The target is a copper-binding protein from Rhodobacterales. Its binding site centers on an exposed β-strand edge, with a hydrophobic patch and several acidic residues alongside.

Target sequence: MTVRMLCRIAPALCALALSPALAQDQESGRVGSGAPEDFFMEITRGEDGAPVIEPEQFDLALGGYYRFNVVCPEELTSETGYHFEVTELLENSHIRLLSIGETDVEFYMQGLTFRAIQCDESGTARFSFHPMRPGVYPIYVRDQGVPPEEVYGRVVVE

Starting sequence of the 64-residue minibinder: SLRFRQRATYLFVRRLARDNGLELRQSEDELARMFERIAPGEYAVDVPLYTAEGRARRVKIHQN

Predicted complex (target, then binder):
């Protein structure tokens, strides 16, 4: 089906379109365990300057293999970036791979790992993981205001 | 302790560099000396990680 669909639109592009997909699969830690299932949280700047996330909820299976993609908006700096925090999910997961792509990020440590990431420019930060305990885990995204504006989401693991 | 946090940061940044195909050029001791106290009990280090082309990608690590 995938090859057929690509060939219907542009035969010459079918081969080129397949190459990017294969490269992404290779980057997803496919060696020895298969690729994680990607999901994406988009952060955008709301009308009031407060962050907006879409979607606000993610439903994951216990023990599944996922990659959380944090998609950061345009025109950020280290002073206007968004702080992304999922401490409880990370405390109840096995983290496998951390990818920052082509973007500047800040990490907030907890023990031997991280608890939060700050986006300082547009791009995507990613981590792959296995959720190891069922629960509802909050997502917090906030700006750098005083006081900060904050939006909430959740990861449901069952 | 600060020494534990410095080592934890080094191990994390080393793993981050490996996961992203980047080069960490600092030794553990060199990185430890780059830590700056930004508030009571709060430290940060700004780490250059290098691409194969030699361009620096900067990653800031916060320790509380």
């Amino acid at each position: 089906m995938t090859v057929r669909m690509l060939c219907r639109i542009a035969p010459a592009l079918c081969a080129l379109a397949l190459s990017p997909a294969l490269a992404q699969d290779q980057e997803s830690g496919r060696v020895g365990s298969g690729a994680p299932e990607d999901f994406f949280m988009e952060i955008t700047r709301g009308e009031d300057g407060a962050p907006v996330i879409e979607p606000e909820q993610f439903d994951l299976a216990l023990g599944g293999y996922y990659r959380f993609n944090v998609v950061c908006p345009e025109e950020l700096t280290s002073e206007t970036g968004y702080h992304f925090e999922v401490t409880e999910l990370l405390e109840n997961s096995h983290i496998r791979l951390l990818s920052i792509g082509e973007t500047d990020v800040e990490f907030y440590m907890q023990g031997l790992t991280f608890r939060a990431i700050q986006c300082d420019e547009s791009g995507t930060a990613r981590f792959s993981f296995h959720p190891m305990r069922p629960g509802v885990y909050p997502i917090y995204v906030r700006d750098q205001g005083v006081p900060p504006e904050e939006v909430y989401g959740r990861v449901v693991v069952e | 302790s600060l020494r534990f946090r410095q080592r934890a940061t080094y191990l994390f940044v080393r793993r981050l560099a490996r996961d992203n195909g980047l080069e960490l050029r600092q030794s553990e001791d060199e990185l430890a000396r780059m830590f700056e106290r930004i508030a009571p009990g709060e430290y940060a280090v700004d780490v250059p990680l290098y691409t194969a082309e030699g361009r620096a990608r900067r990653v800031k690590i916060h320790q509380n």

All structures here are computed models of the binder with its target, and the binding outcomes are predicted from them rather than measured.

In the starting design, the binder's third strand pairs with the backbone of target F107 and M109. Its first helix lies across target L98, F107, M109 and F114 and hydrogen-bonds to the backbone of target R96, L98 and I100. Each candidate is made from and compared with the current lead, initially the starting design.

## Candidate 1: F12W

Binder F12, in the first helix, rests against target L98, F107, M109 and F114. Replacing it with tryptophan is predicted to be strongly deleterious, and the mutation is dropped. The indole keeps those neighbors and adds target T113, but binder F4 loses target L112. The larger ring may disturb how the helix sits on the patch.

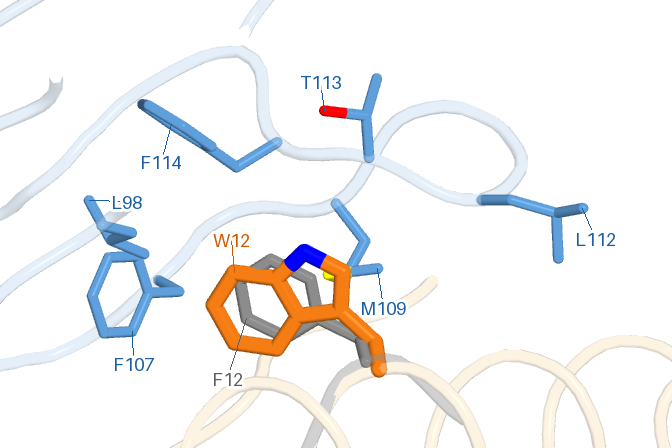
Binder F12W, with the old side chain in gray, the new one in orange, and target residues including L98, F107, M109 and F114 in blue. In every panel, a dashed line is a polar contact in that particular model; the text counts only contacts that most of the models share.

## Candidate 2: D19F and Q63M

Binder D19, in the first helix, touches target L97 and hydrogen-bonds to the L98 backbone, while binder Q63, in the third strand, touches target M109. With both made hydrophobic, predicted binding is weaker, so the current lead stands. F19 keeps the L97 contact but cannot form the hydrogen bond, and M63 has no lasting partner. Either loss could contribute.

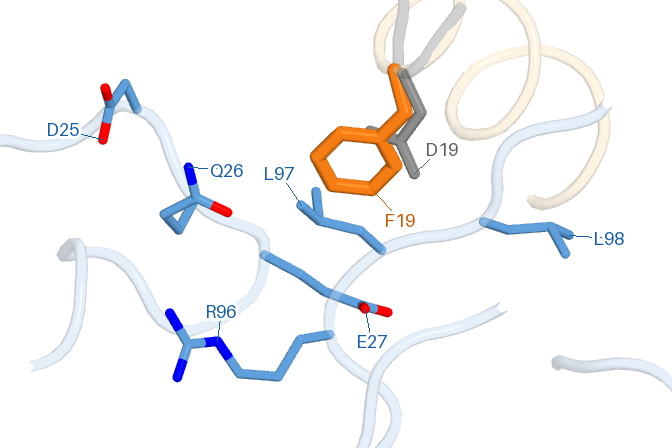
Binder D19F beside target R96, L97 and L98.

## Candidate 3: K60H

In the third strand, binder K60 pairs with the backbone of target F107 and lies against E106. Histidine here is predicted to be deleterious and is not kept. The contacts are unchanged, so they do not explain the result. Charge might: histidine is mostly uncharged at neutral pH and complements a glutamate less well than lysine does.

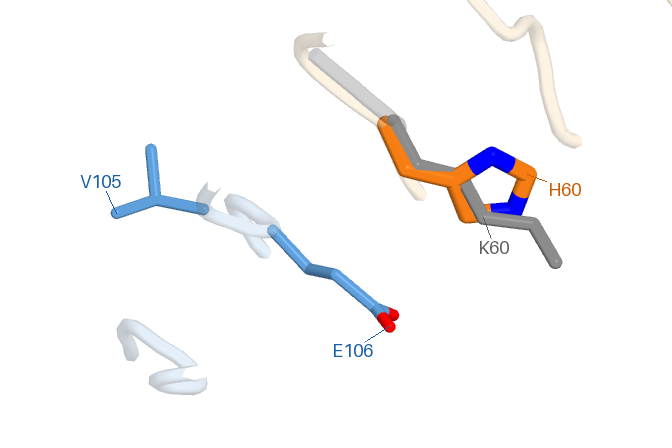
Binder K60H with target V105 and E106.

## Candidate 4: D19Y and K60Y

Tyrosines replace binder D19, which contacts target L97 and L98, and binder K60, next to target E106. Predicted binding is much weaker, and both are discarded. Y19 still touches L97, and Y60 adds backbone pairing with target V105. However, the hydrogen bond to L98 and the positive charge beside E106 are gone, which plausibly outweighs the gain.

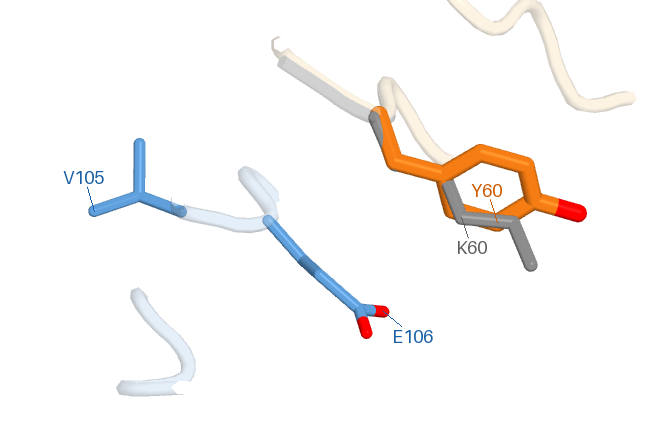
Binder K60Y with target V105 and E106.

## Candidate 5: L16E and K60R

Binder L16 reaches from the helix to target L98 and F107, and binder K60 flanks target E106. Together these mutations are predicted to be neutral, leaving the current lead in place. R60 forms a salt bridge with E106, whereas binder E16 and F12 both lose target F107. Better charge pairing may offset poorer hydrophobic packing, though neither effect is isolated.

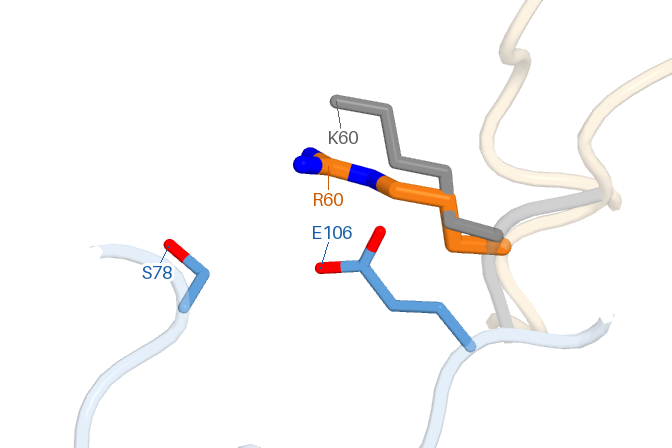
Binder K60R with target S78 and E106.

## Candidate 6: N20S

Binder N20, late in the first helix, touches target S99 and hydrogen-bonds to the backbone of L98 and I100. Serine is predicted to be beneficial, and this candidate becomes the current lead. S20 gives up the bond to L98, but binder L16 now reaches target S99, binder L22 meets target I100, and the backbone of binder R58 bonds to target D104. A small polar residue probably lets the surrounding surfaces settle closer.

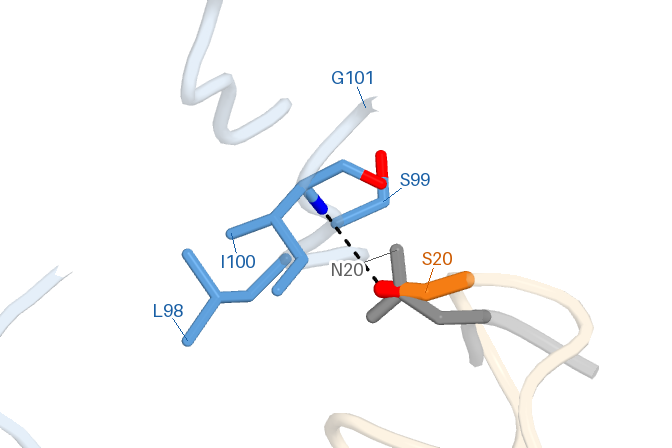
Binder N20S beside target L98, S99 and I100.

## Candidate 7: K60M

In the current lead, binder K60 pairs with the backbone of target V105 and F107 and touches E106. Methionine weakens predicted binding, so lysine stays. M60 preserves these contacts with a side chain of similar length, which points to the missing positive charge as the likely cause.

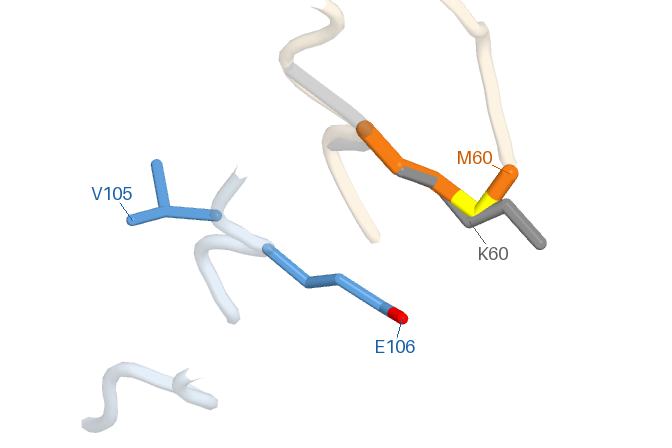
Binder K60M with target V105 and E106.

## Candidate 8: V59L and K60L

Binder V59 sits against target V105 and F107, while its neighbor K60 faces target E106. The leucine pair is predicted to be strongly deleterious and is set aside. L59 loses V105, and binder F4 loses target L112. L60 maintains the strand pairing but carries no charge, a probable cost to which a poorer fit at position 59 may add.

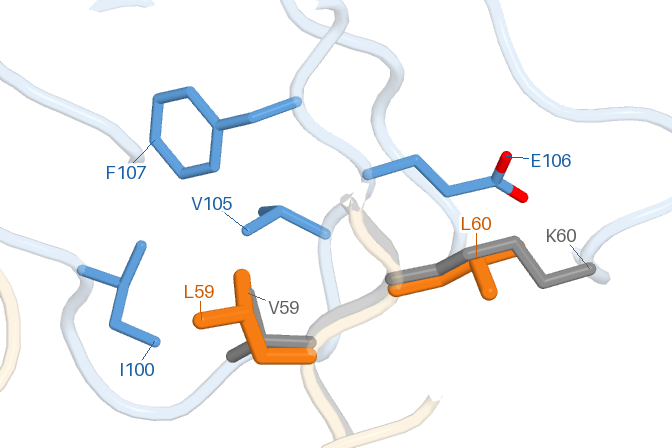
Binder V59L and K60L with target I100, V105, E106 and F107.

## Candidate 9: A8M and L22S

Binder A8, in the helix, only grazes target M109, G111 and L112, and binder L22, in a loop, contacts target I100. This candidate has weaker predicted binding and is not retained. M8 settles against G111 and L112, but S22 leaves I100, and binder F4, R57 and Q63 lose packing contacts. The methionine's gains seem too small to compensate, although the two mutations cannot be judged separately.

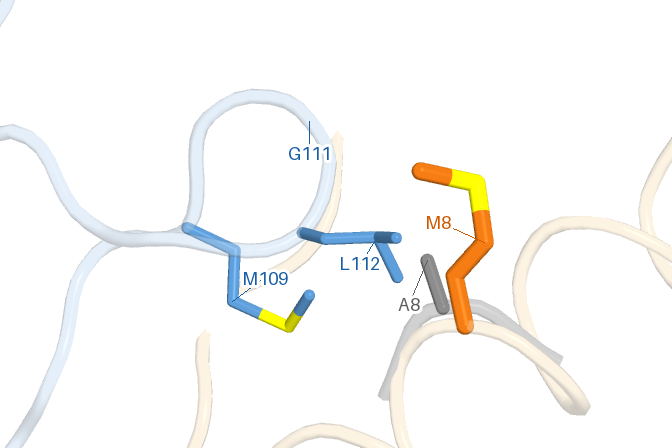
Binder A8M near target M109, G111 and L112.

## Candidate 10: S20I and R57H

Binder S20 touches target S99 and bonds to the I100 backbone. Binder R57, in the third strand, touches target T103 and forms a salt bridge with E102. Mutating both is predicted to be deleterious, and the current lead is unchanged. I20 contacts S99 and I100 without the hydrogen bond, and H57 contacts E102 without the salt bridge. Either missing polar interaction might matter.

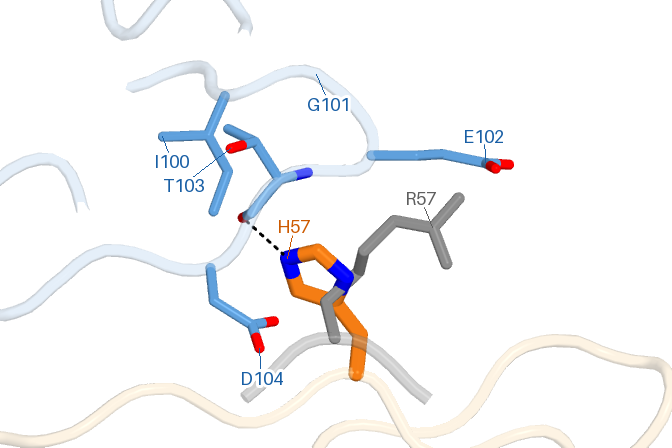
Binder R57H beside target E102, T103 and D104.

## Candidate 11: R15G and L16K

Binder R15 hydrogen-bonds to the backbone of target I95 and R96, and binder L16 lies against target L98, S99 and F107. Predicted binding weakens, so neither mutation is carried forward. G15 makes no persistent contact, while K16 touches target L98 and I100 but not F107. Beyond these losses, glycine may destabilize the helix, and lysine probably suits the nonpolar patch poorly.

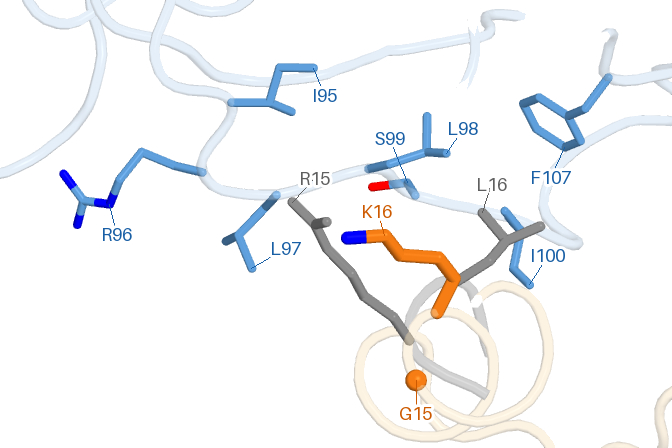
Binder R15G and L16K with target I95, R96, L98, I100 and F107.

## Candidate 12: S20N and Q63R

Binder S20, bonded to the backbone of target I100, reverts to asparagine, and binder Q63, against target M109, becomes arginine. The predicted effect is neutral, and the current lead remains. N20 regains its bond to target L98, but the neighboring contacts that came with serine disappear, and R63 has no stable partner. Since serine alone is favored over asparagine, R63 may compensate in a way the contacts do not show.

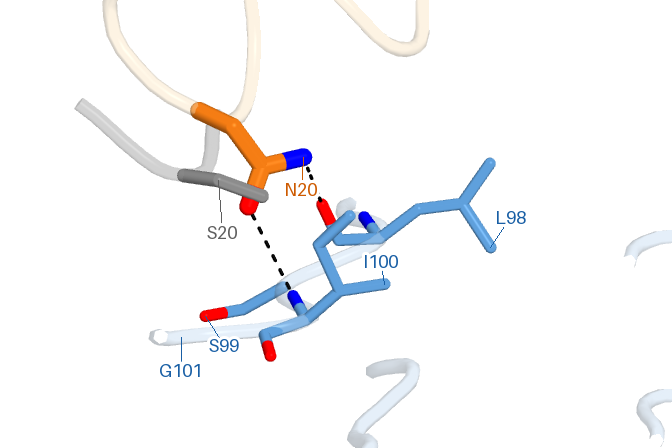
Binder S20N beside target L98, S99 and I100.

## Candidate 13: K60A

Alanine removes most of the side chain that binder K60 lays alongside target E106. Much weaker binding is predicted, and the mutation is rejected. A60 keeps the backbone pairing and still touches E106, but binder R58 loses target D104 and binder F4 loses target L112. Given the milder result with methionine, side-chain reach may matter here as well as charge.

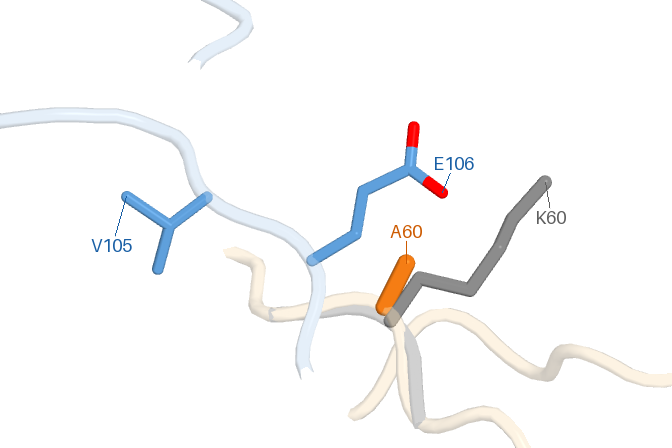
Binder K60A with target V105 and E106.

## Candidate 14: S20I

Binder S20, which contacts target S99 and the I100 backbone, now changes to isoleucine alone. The mutation is predicted to be deleterious, so serine stays. I20 touches both residues but cannot make the hydrogen bond, and binder L16 and L22 lose target S99 and I100, respectively. Its branched bulk likely holds the helix away. This mutation could account for candidate 10 without any penalty from R57H.

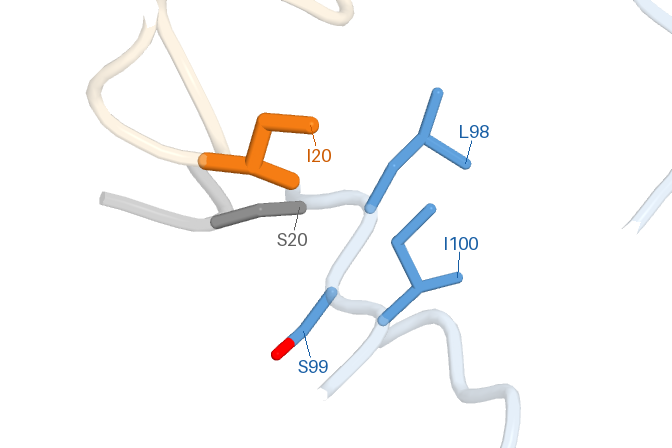
Binder S20I beside target L98, S99 and I100.

## Candidate 15: Q63M

Binder Q63 lies against target M109 at the end of the paired strand. With methionine as the only change, predicted binding is weaker, and glutamine is retained. M63 still touches M109, so the contacts offer no explanation. A polar residue may simply be better suited to this position near the chain's end.

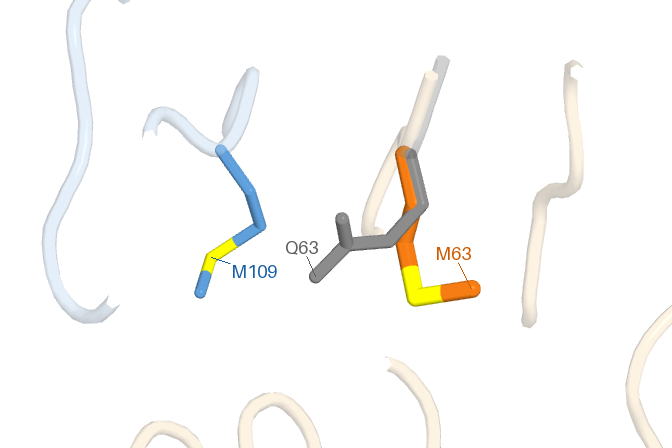
Binder Q63M next to target M109.

## Candidate 16: D19N

Binder D19 touches target L97 and hydrogen-bonds to the L98 backbone. Its amide counterpart, asparagine, is predicted to be strongly beneficial and joins S20 in the current lead. N19 keeps the hydrogen bond, though not the L97 contact, and binder S20 gains packing against target I100. These modest shifts hardly explain so large an effect. A plausible reason is that asparagine can donate as well as accept hydrogen bonds and avoids burying a charge. The aromatic replacements also remove the charge, but sacrifice the bond.

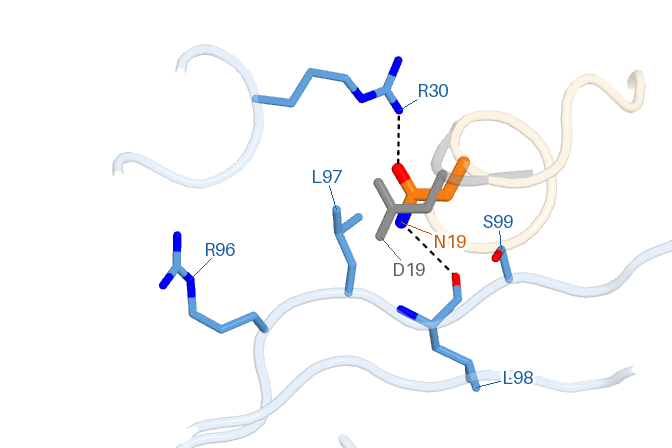
Binder D19N beside target R96, L97, L98 and S99.

## Candidate 17: R57H and K60R

Binder R57 now touches target E102 and T103 and forms salt bridges with D104 and E121, while binder K60 flanks target E106. Predicted binding is stronger with the pair, and both enter the current lead. H57 trades the salt bridges for a hydrogen bond to the T103 backbone. R60 forms a salt bridge with E106, and binder R58 gains others with target E106 and D120. Better charge pairing along the strand probably helps, but neither mutation is tested alone. Their earlier partners, S20I and L16E, may have masked a benefit.

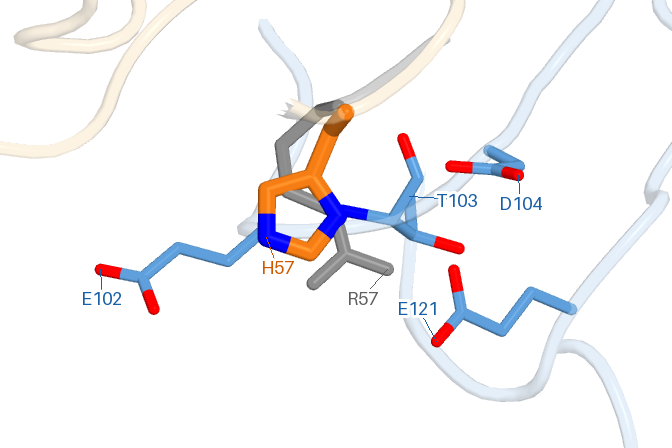
Binder R57H with target E102, T103, D104 and E121.

## Candidate 18: H57D and I61W

Binder H57 contacts target E102 and T103, and binder I61, further along the strand, meets target F107 and M109. The combination is predicted to be strongly deleterious and is not adopted. D57 loses the hydrogen bond to T103 and brings a negative charge close to target D104. W61 keeps the isoleucine's partners, but binder F12 loses F107. Repulsion and crowding are both plausible causes.

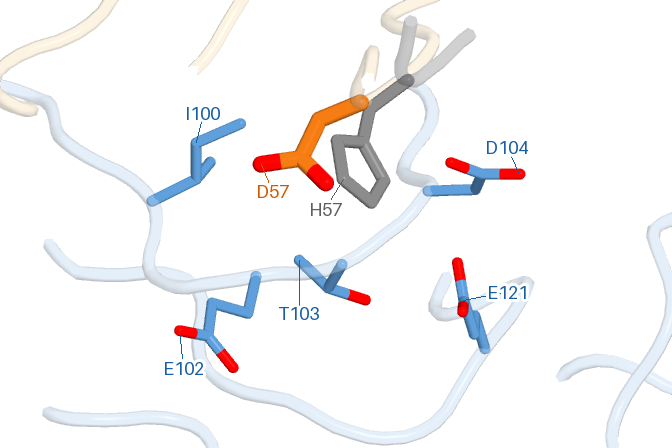
Binder H57D with target E102, T103, D104 and E121.

## What the target asks of a binder

The best design overall is candidate 17, which carries D19N, N20S, R57H and K60R. Its complex is modeled with confidence, and its predicted binding is much stronger than that of the starting design.

Final sequence: SLRFRQRATYLFVRRLARNSGLELRQSEDELARMFERIAPGEYAVDVPLYTAEGRAHRVRIHQN

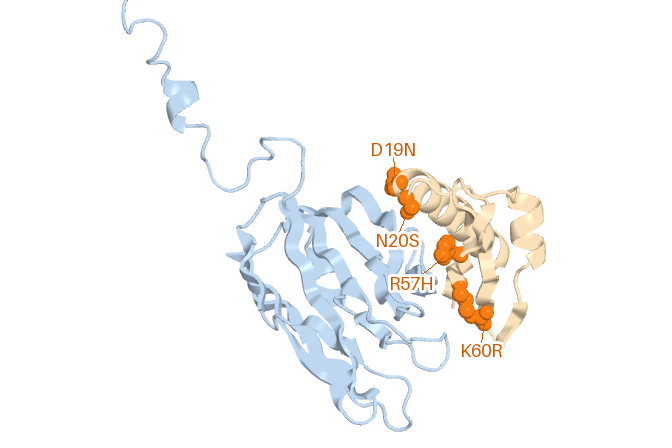
The final complex, with the target in pale blue, the binder in pale orange, and side chains that differ from the start as orange spheres.

The predictions favor a binder whose strand pairs, through positions 58, 60 and 62, with the backbone of target V105, F107 and M109. Binder F12, L16, V59 and I61 cover the adjoining hydrophobic patch, with F4 and L22 at its margins. Added bulk at position 12 is disfavored, and possibly at 59 and 61, which change only in pairs.

Where the helix meets the backbone of target L98 and I100, the models prefer compact, uncharged hydrogen-bonding side chains: asparagine at binder position 19 and serine at 20. Toward the target's acidic residues, they prefer a long, positive side chain at binder position 60, with H57, R58 and R60 the best combination seen. They argue against an uncharged residue at 60, a bulky nonpolar one at 20 and methionine at 63, and, less certainly, against aromatics at 19 or an acid at 57.